Target, a DUF3795 domain-containing protein from Chloroflexota: MSVQTDGAKFVAPCGLYCGACPVFKASGDTALAQKLAQTLGIPPEQVNCLGCRAEKGHIKIMGEPVCPTYQCCIEQRGLQFCYQCEDFPCLKLAPCADKAQTLPHNTKVYNLVLLQKLGVEKWLDRAQQSWRQYFRSKKERGGDELIL

Starting antibody Fv: VH: DVQLQESGPSLVKPSQTLSLTCSVTGDSITNNYWSWIRKFPGNRLEYMGYVSLKGRTVYNPSLKSRISITRDTSKNQYYLDLNSVTTEDTATYYCANRAGSYWGQGTLVTVSA VL: DIVLTQSPATLSVTPGNSVSLSCRASQSVLHAVHWYQQKSHESPRLLIKYADTLESGIPSRFSGSGSGTDFTLSINSVETEDFGMYFCQQLYNPISTFGGGTKLEIK

Predicted structure:
């Protein structure tokens, strides 16, 4: 229970889970940081993240601009998660096909709805699986069931 | 910079309606959640309620149907009406954003005969 | 209703010493706690947001910690300008609540 409460800080306001993010994991893994730097086309010293809450929305891998979703939810509106916002779901959370095979951003609204229904602690129990489900599952033609 | 300023009467008689205005400058009132908060003698703070981005309101249940928060987006103002006041409603009234980063100066409202 | 209990009610300190102020919630509020300072005849001043994040423009001698039900505001090397009232606020619920306050006074 207490470990789950501490992990809540790594659930971003937008519904992404930092603990499953390769950039977050790279903060303590030089080899992973080097590999991701090659893939991302950026210096290895920029491949790190302590989570957007700890970094106050600054995005190091993009040269430290402030994330608009963090700024809106946390700084402007004083909320914990975007599902608490009356505008939810909004355009900042909208799915986009661009880079969808390599980035998890299309999962945000689904994650936020689950967070609202389950609460943070129960959602954390499945957060790692949700990341795997997005990137590795398949759909059969004519059906909605996800197959791992 | 965002600034908030309360205005309204400093003295209200029991059973009347306390009406206050918060004037917001430096941002559109439609971009935030705007609160009314009061501080009683003895330093107790009470969150009264808020008006949302779309003009919806949520009120402290302790105030029930006595409270009304409204807004006028063309004037960039929001309002507090507190009905049927008693001397127990004597307090300093503040407007503030929900995040707590912007507060008005506060206005003391005394309820007495 | 989520009740926030602040302790101690009054804390006397000699400038230069460090202090910790406590805020306990009646149920978990995750990290949704703000800390304010309020001096006589002034509006509340936001010091710490979301348990541990220092507000812009606030001196680094202020820090916050905690999650769930137990929260702490720490002031390292208290200065004479620091005494006044300190309040915690939970923002977990749509209608927030405040603690009863801690008065920090010069010894």
């Amino acid at each position: 229970m207490s470990v789950q409460t501490d992990g809540a800080k790594f659930v971003a306001p937008c519904g992404l889970y930092c603990g499953a993010c390769p950039v977050f994991k790279a903060s303590g893994d030089t080899a992973l940081a080097q590999k991701l730097a090659q893939t991302l086309g950026i210096p290895p010293e920029q491949v790190n993240c302590l989570g957007c809450r700890a970094e106050k929305g600054h995005i190091k891998i993009m040269g430290e601009p402030v994330c608009p979703t963090y700024q809106c939810c946390i700084e402007q509106r004083g909320l914990q998660f975007c599902y608490q916002c009356e505008d939810f779901p909004c355009l900042k959370l909208a799915p986009c096909a661009d880079k969808a095979q390599t980035l998890p951003h299309n999962t945000k609204v689904y994650n936020l709805v689950l967070l609202q229904k389950l609460g943070v602690e129960k959602w954390l129990d499945r957060a790692q699986q949700s990341w795997r489900q997005y990137f590795r599952s398949k759909k059969e033609r004519g059906g909605d069931e996800l197959i791992l | 910079d965002v600034q908030l300023q309360e205005s309204g009467p400093s003295l209200v008689k029991p059973s009347q309606t306390l009406s206050l205005t918060c004037s917001v400058t430096g941002d559109s009132i439609t971009n935030n959640y705007w609160s009314w908060i009061r501080k009683f003698p003895g330093n107790r703070l009470e969150y009264m309620g808020y008006v949302s981005l779309k003009g919806r309101t949520v009120y402290n249940p302790s105030l029930k149907s006595r409270i009304s928060i409204t807004r006028d987006t063309s004037k960039n103002q929001y309002y507090l009406d507190l009905n049927s006041v008693t001397t127990e409603d004597t307090a300093t009234y503040y407007c503030a954003n929900r995040a707590g980063s912007y507060w008005g100066q506060g206005t003391l409202v005394t309820v007495s005969a | 209703d989520i009740v926030l209990t602040q302790s101690p009610a009054t804390l006397s300190v000699t400038p230069g010493n460090s202090v910790s102020l406590s805020c306990r919630a009646s149920q978990s509020v995750l990290h949704a706690v703000h800390w304010y300072q309020q001096k006589s005849h002034e509006s509340p001043r936001l010091l710490i947001k979301y348990a541990d994040t220092l507000e812009s423009g606030i001196p680094s001698r202020f820090s916050g910690s905690g999650s769930g039900t137990d929260f702490t505001l720490s002031i390292n090397s208290v200065e004479t300008e620091d005494f006044g009232m300190y309040f915690c606020q939970q923002l977990y619920n749509p209608i927030s609540t405040f603690g009863g306050g801690t008065k920090l006074e010069i010894k």

Binder residues carry the prefix H: (heavy chain) or L: (light chain), and target residues have none. Numbering is sequential along each chain. All structures and binding outcomes here are computed, and none has been measured.

The site centers on the helical stretch Ile74 to Arg77 and the loop residues that follow, including Gly78, Leu79, Gln80, Glu86 and Asp87. At the start, CDR-H1 meets Gln76 and Arg77, CDR-H2 faces acidic Glu86 and Asp87, and H:Arg98 hydrogen-bonds to the Gly78 backbone. The light chain covers Ile74 to Gln80 and reaches Lys9, Lys56 and Val120. Each candidate is built on and compared with the parent, the best design so far.

## Candidate 1

Is L:L54I, in CDR-L2, likely to strengthen binding?

Result: No, it is probably neutral. Leucine only grazes Lys56, and isoleucine does the same. Rearranging a hydrophobic side chain at the rim seems to matter little, and the starting design remains the parent.

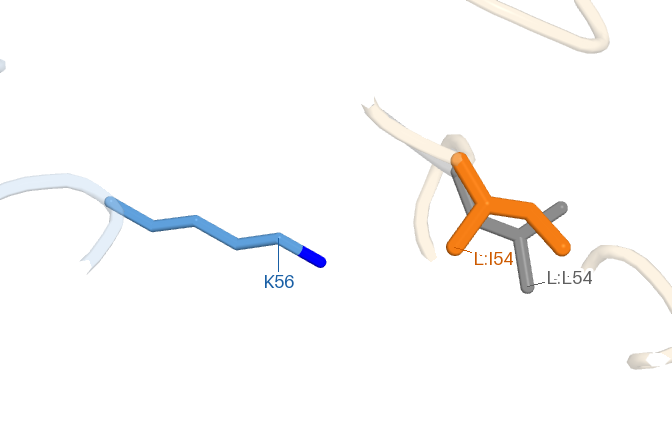
L:L54I beside Lys56, with the old side chain in gray, the new one in orange and target residues in blue. Here and below, any dashes link polar atoms that lie close in one sampled model; the description keeps to bonds found in a majority of the models.

## Candidate 2

What is the expected binding outcome of L:T53R, in CDR-L2?

Result: Likely impaired relative to the parent. L:Thr53 rests against Lys56, whereas the arginine variant cannot be placed reliably on the target. A long, positive side chain beside a lysine could cause crowding or repulsion, though this is only an inference. Threonine stays.

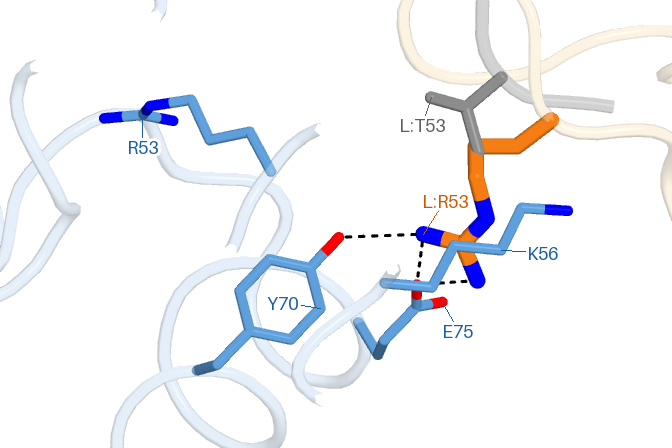
L:T53R with the target's Arg53, Lys56, Tyr70 and Glu75.

## Candidate 3

What is the predicted binding consequence of H:L53Y in CDR-H2 together with L:Y50V in CDR-L2?

Result: Decline, and a large one. In the parent, H:Leu53 leans on Arg77, while L:Tyr50 lies across Ile74, Gly78 and Leu79 and hydrogen-bonds to the backbone of the latter two. The variant has no dependable binding geometry. Valine lacks both tyrosine's broad ring and its hydroxyl, making it a plausible culprit, but the added bulk at H:53 could also contribute. Neither mutation is kept.

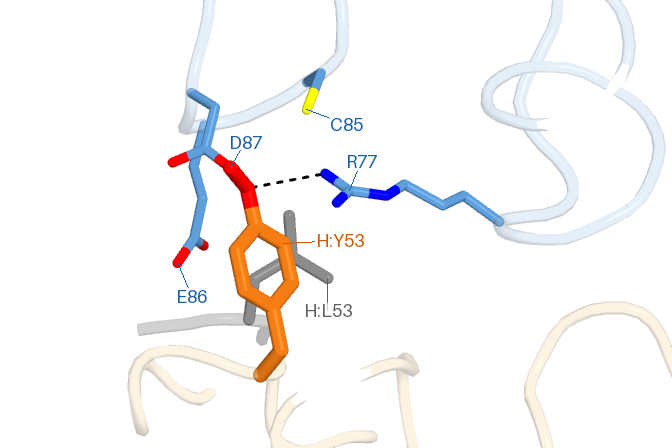
H:L53Y with Arg77, Cys85, Glu86 and Asp87.

## Candidate 4

How does H:D27T in CDR-H1, combined with L:A32R in CDR-L1, look for binding?

Result: Poor; predicted binding deteriorates sharply. H:Asp27 only brushes Gln76, while L:Ala32 sits snugly against Gln80. With both replaced, the modelled placement becomes uncertain. Arginine may not fit where a methyl group did, although the two mutations cannot be judged separately. Both are dropped.

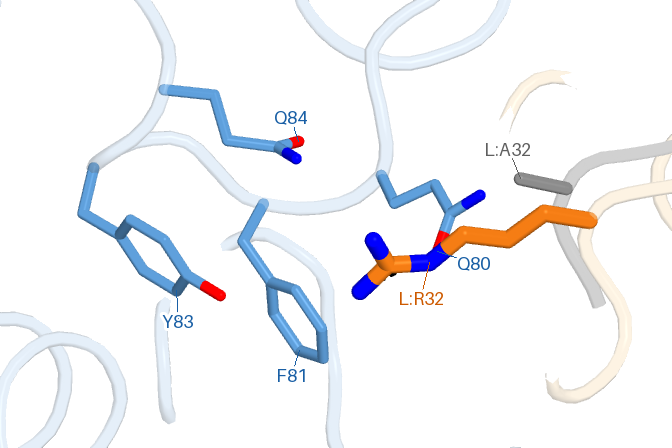
L:A32R with Gln80, Phe81, Tyr83 and Gln84.

## Candidate 5

Are H:L53P and H:R56K in CDR-H2, with H:A99V in CDR-H3, likely to strengthen binding?

Result: Yes, likely. The local contacts do not explain why. Proline gives up leucine's contact with Arg77, and lysine loses arginine's salt bridge to Glu86, leaving both only skimming Glu86. Valine, like alanine, lightly touches Glu75 through Gly78.

The whole binder shifts, however. H:Asn31 and H:Asn32 release Gln76, while L:Ser28 gains a hydrogen bond to Asp6 and L:Leu30 settles against Ala8 and Lys9. The new seating may account for the gain, which cannot be assigned to any one mutation. All three enter the parent.

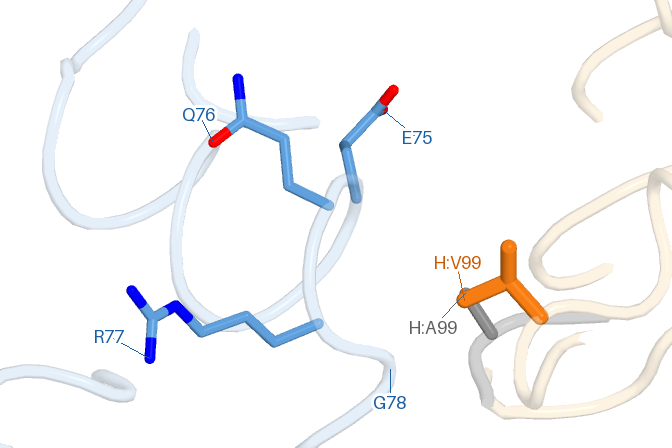
H:A99V with Glu75, Gln76, Arg77 and Gly78.

## Candidate 6

What binding outcome is expected from L:H31F, in CDR-L1?

Result: Likely improved relative to the parent. Histidine lies against the target's Arg53 and Ala54. Phenylalanine keeps those contacts and extends to Lys9, and its larger, nonpolar ring probably suits the hydrocarbon stems of lysine and arginine. Elsewhere, L:Tyr50 gains contact with Glu75, and framework residue L:Ser67 hydrogen-bonds to Lys9. The mutation is carried forward.

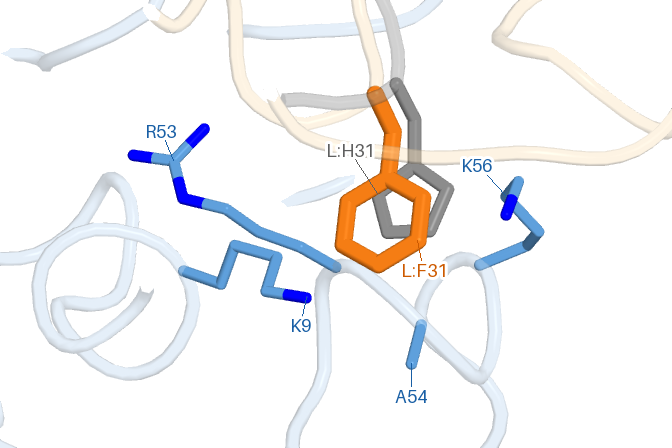
L:H31F with the target's Lys9, Arg53, Ala54 and Lys56.

## Candidate 7

What verdict describes the computed effect of H:K54E, in CDR-H2, on binding?

Result: Decline, by a wide margin. H:Lys54 forms a salt bridge with Asp87, lies along Glu86 and bonds to it through the backbone. Glutamate finds a salt bridge to Arg77 but brings negative charge close to Asp87.

The binder moves, so that H:Arg98 loses its bond to the Gly78 backbone and L:Leu30 leaves Ala8 and Lys9. New contacts from H:Tyr33 to Arg77 and from L:Phe31 to Ala8 and Gln80 evidently do not compensate. This acidic patch appears to favor a positive partner, and lysine stays.

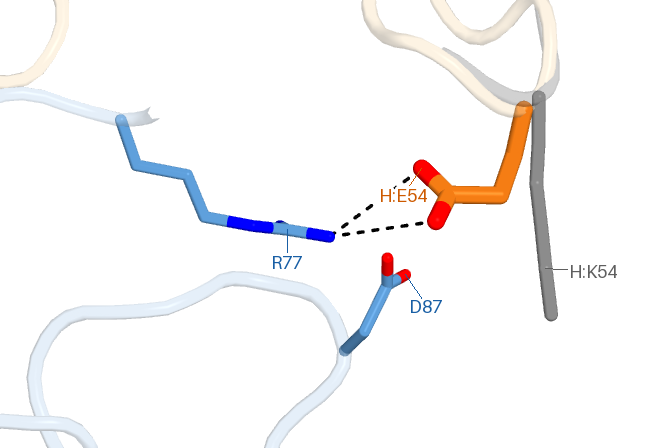
H:K54E with Arg77 and Asp87, the old binder being laid onto the new pose.

## Candidate 8

How does L:P94L, in CDR-L3, look for binding?

Result: Promising: binding is predicted to improve. Proline makes no lasting contact with the target, while leucine just reaches Leu79 and Gln84. Such light contact is only a partial explanation, and removing proline's backbone constraint may also help the loop settle. L:Leu94 joins the parent.

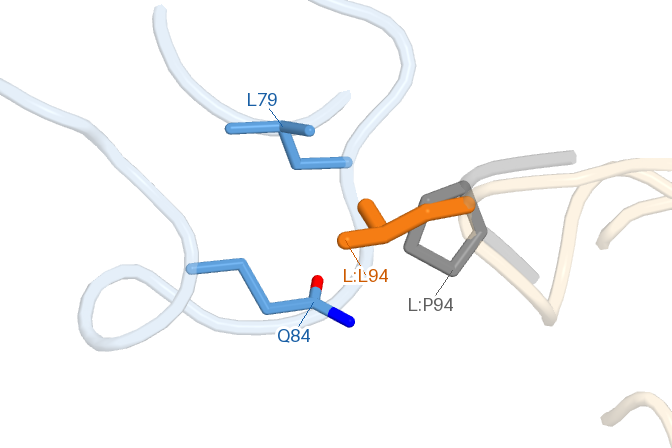
L:P94L with Leu79 and Gln84.

## Candidate 9

Is H:K56R in CDR-H2, paired with L:L91R in CDR-L3, likely to strengthen binding?

Result: No, it probably weakens it greatly. Arginine at H:56 merely grazes Glu86, as lysine does, without recovering the original salt bridge. L:Leu91 lightly touches Gly78 and Gln80, and its replacement hydrogen-bonds to the Gly78 backbone. These contacts do not account for the drop. Placing a bulky charge between the proteins may cost more than the bond repays, but neither mutation is isolated. The parent is unchanged.

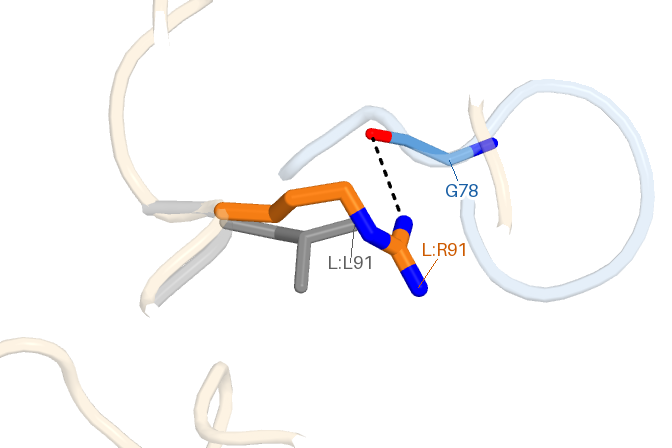
L:L91R beside Gly78.

## Candidate 10

What is the expected binding outcome of H:K54A and H:K56R in CDR-H2, together with L:L91Y in CDR-L3?

Result: Likely much impaired relative to the parent. H:Ala54 keeps the backbone bond to Glu86 but loses lysine's packing there and its salt bridge to Asp87. H:Arg56 again only skims Glu86, and L:Tyr91 presses against Gly78. L:Ala32 gains contact with Gln80 and L:Tyr50 bonds to the Glu75 backbone, while L:Ser67 releases Lys9.

Losing the lysine at H:54 is a plausible cause, given candidate 7. Yet this candidate shares H:K56R and a larger residue at L:91 with candidate 9, so either could contribute. None of the three is kept.

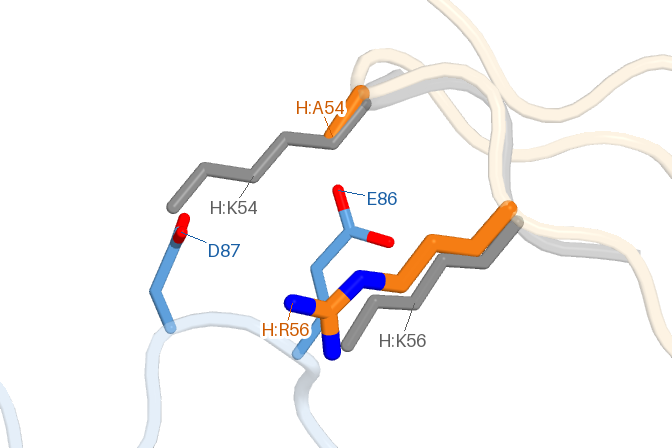
H:K54A and H:K56R with Glu86 and Asp87.

## Candidate 11

What does L:F31L, in CDR-L1, do to modelled binding?

Result: Decline. Phenylalanine spans the target's Lys9, Arg53 and Ala54, whereas leucine holds only Arg53. Added contacts from L:Leu30 to Phe81 and from L:Ala32 to Gln80 do not make up the difference. Since both histidine and leucine fare worse, the position seems to favor a side chain that is broad as well as hydrophobic. Phenylalanine stays.

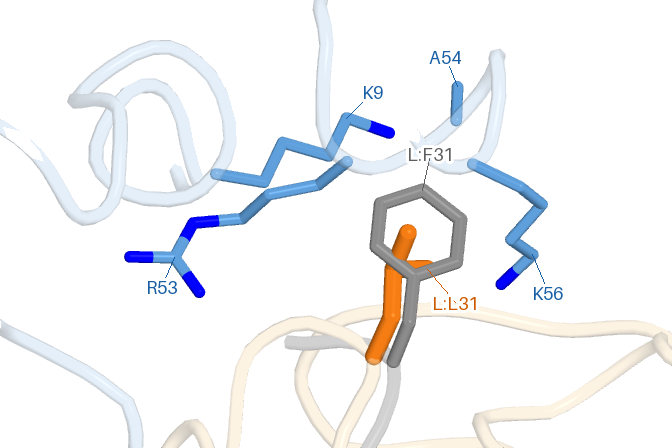
L:F31L with the target's Lys9, Arg53, Ala54 and Lys56.

## Candidate 12

How does L:L30M, in CDR-L1, look for binding?

Result: Unremarkable, with predicted binding about the same. Methionine preserves leucine's contacts with the target's Ala8, Lys9 and Arg53 and also reaches Gln80 and Phe81. The wider footprint brings no clear benefit, perhaps because holding a flexible side chain in place has its own cost. The parent keeps leucine.

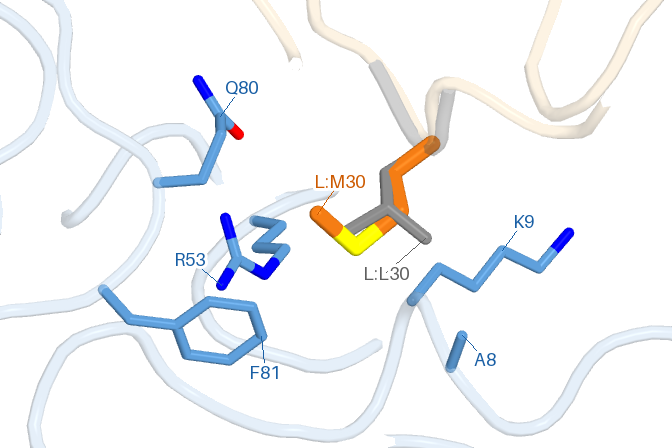
L:L30M with the target's Ala8, Lys9, Arg53, Gln80 and Phe81.

## Candidate 13

Is H:P53R in CDR-H2, together with L:D52N in CDR-L2, likely to strengthen binding?

Result: Yes, likely. Where proline hardly meets Glu86, H:Arg53 makes a backbone hydrogen bond to it and lies against Arg77. That brings two positive charges close, but arginines can stack, and nearby Glu86 may soften the repulsion. L:Asp52, which began paired with Lys9, forms a salt bridge with Lys56 in this parent, and asparagine replaces that with a hydrogen bond. The added heavy-chain contacts offer a reasonable explanation, though neither mutation is tested alone. Both are carried forward.

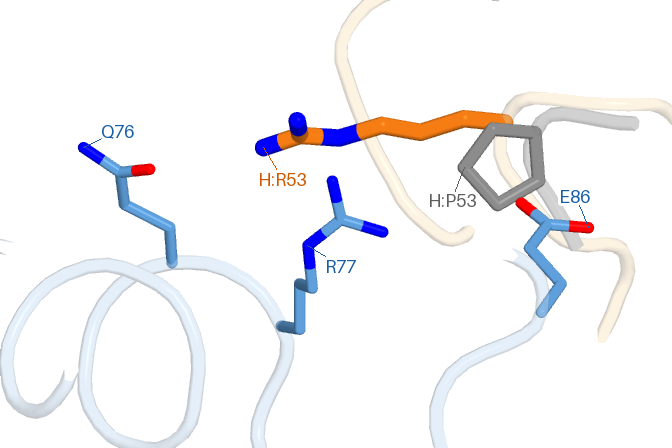
H:P53R with Gln76, Arg77 and Glu86.

## Candidate 14

What binding outcome is expected from L:F31L in CDR-L1 combined with L:L94P in CDR-L3?

Result: Likely impaired relative to the parent. Leucine at L:31 again keeps the target's Arg53 but loses Lys9 and Ala54. L:Leu94 now sits firmly against Gln84, which proline only brushes. Both losses agree with the single mutations in candidates 8 and 11, although their shares here are unknown. The parent stands.

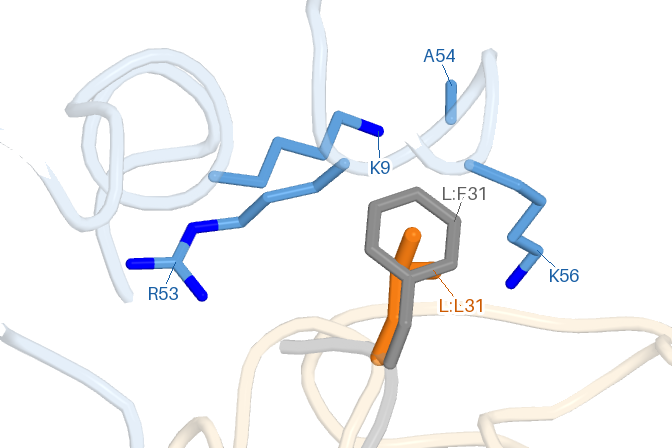
L:F31L with the target's Lys9, Arg53, Ala54 and Lys56.

## Candidate 15

What verdict sums up the predicted effect of H:Y33K, in CDR-H1, on binding?

Result: Decline. Tyrosine rests against Arg77. Lysine keeps that contact and adds a hydrogen bond to the Arg77 backbone, but H:Arg98 loses its own bond to that backbone and L:Leu94 comes away from Gln84. The lysine may compete with H:Arg98 and add unwelcome charge to an already positive cluster. Tyrosine stays.

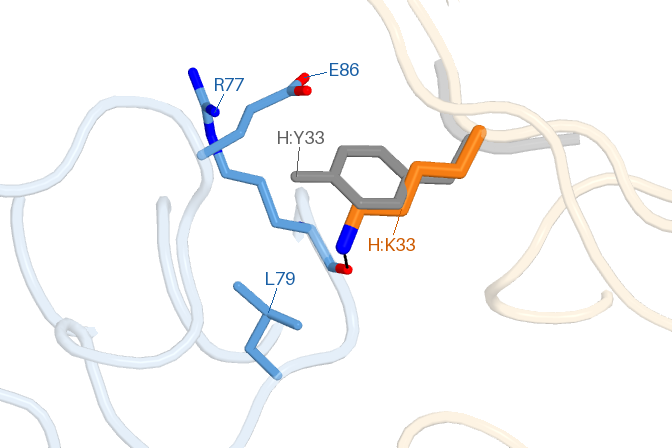
H:Y33K with Arg77, Leu79 and Glu86.

## The final design

Candidate 13 is the best overall, with a confidently modelled interface and predicted binding far better than the start. Relative to the starting sequence, it carries H:L53R (by way of proline), H:R56K, H:A99V, L:H31F, L:D52N and L:P94L.

Final sequence: VH: DVQLQESGPSLVKPSQTLSLTCSVTGDSITNNYWSWIRKFPGNRLEYMGYVSRKGKTVYNPSLKSRISITRDTSKNQYYLDLNSVTTEDTATYYCANRVGSYWGQGTLVTVSA VL: DIVLTQSPATLSVTPGNSVSLSCRASQSVLFAVHWYQQKSHESPRLLIKYANTLESGIPSRFSGSGSGTDFTLSINSVETEDFGMYFCQQLYNLISTFGGGTKLEIK

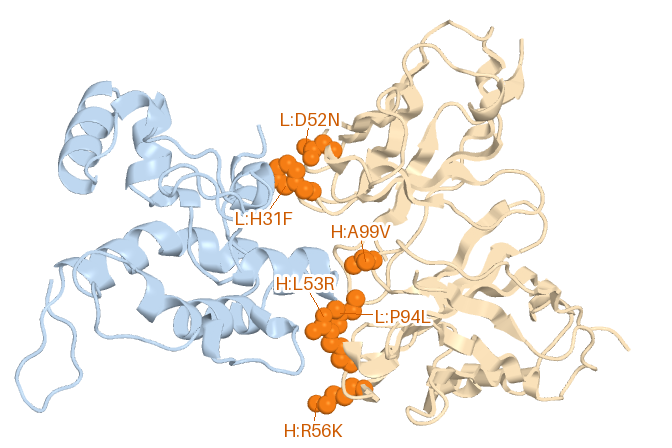
The whole final complex, with the target in pale blue, the binder in pale orange and side chains that differ from the start as orange spheres.

## What this target wants from a binder

On the heavy chain, the predictions favor a positive side chain at H:54 facing Asp87, with H:Ser52 and the neighboring backbone bonding to Glu86. Arg77 is best met by tyrosine at H:33 and accepts H:Arg53 alongside, while H:Arg98 holds the backbone of Arg77 and Gly78.

On the light chain, they favor a broad, nonpolar ring at L:31 across the target's Lys9, Arg53 and Ala54, with leucine or methionine at L:30, and leucine at L:94 against Gln84. The best model also has L:Tyr50 over Ile74 and Glu75, L:Tyr92 against Gln80, a salt bridge from L:Lys49 to Glu75, and hydrogen bonds from L:Asn52 to Lys56 and L:Ser67 to Lys9. None of these latter residues is tested alone.

The predictions disfavor negative charge at H:54, lysine at H:33, arginine at L:53, leucine at L:31 and proline at L:94. Shrinking L:Tyr50, enlarging L:Ala32 or L:Leu91, and restoring H:Arg56 are suspect too, though each is seen only in combination. An added hydrogen bond or salt bridge is not enough in these models when it displaces contacts that already seat the binder.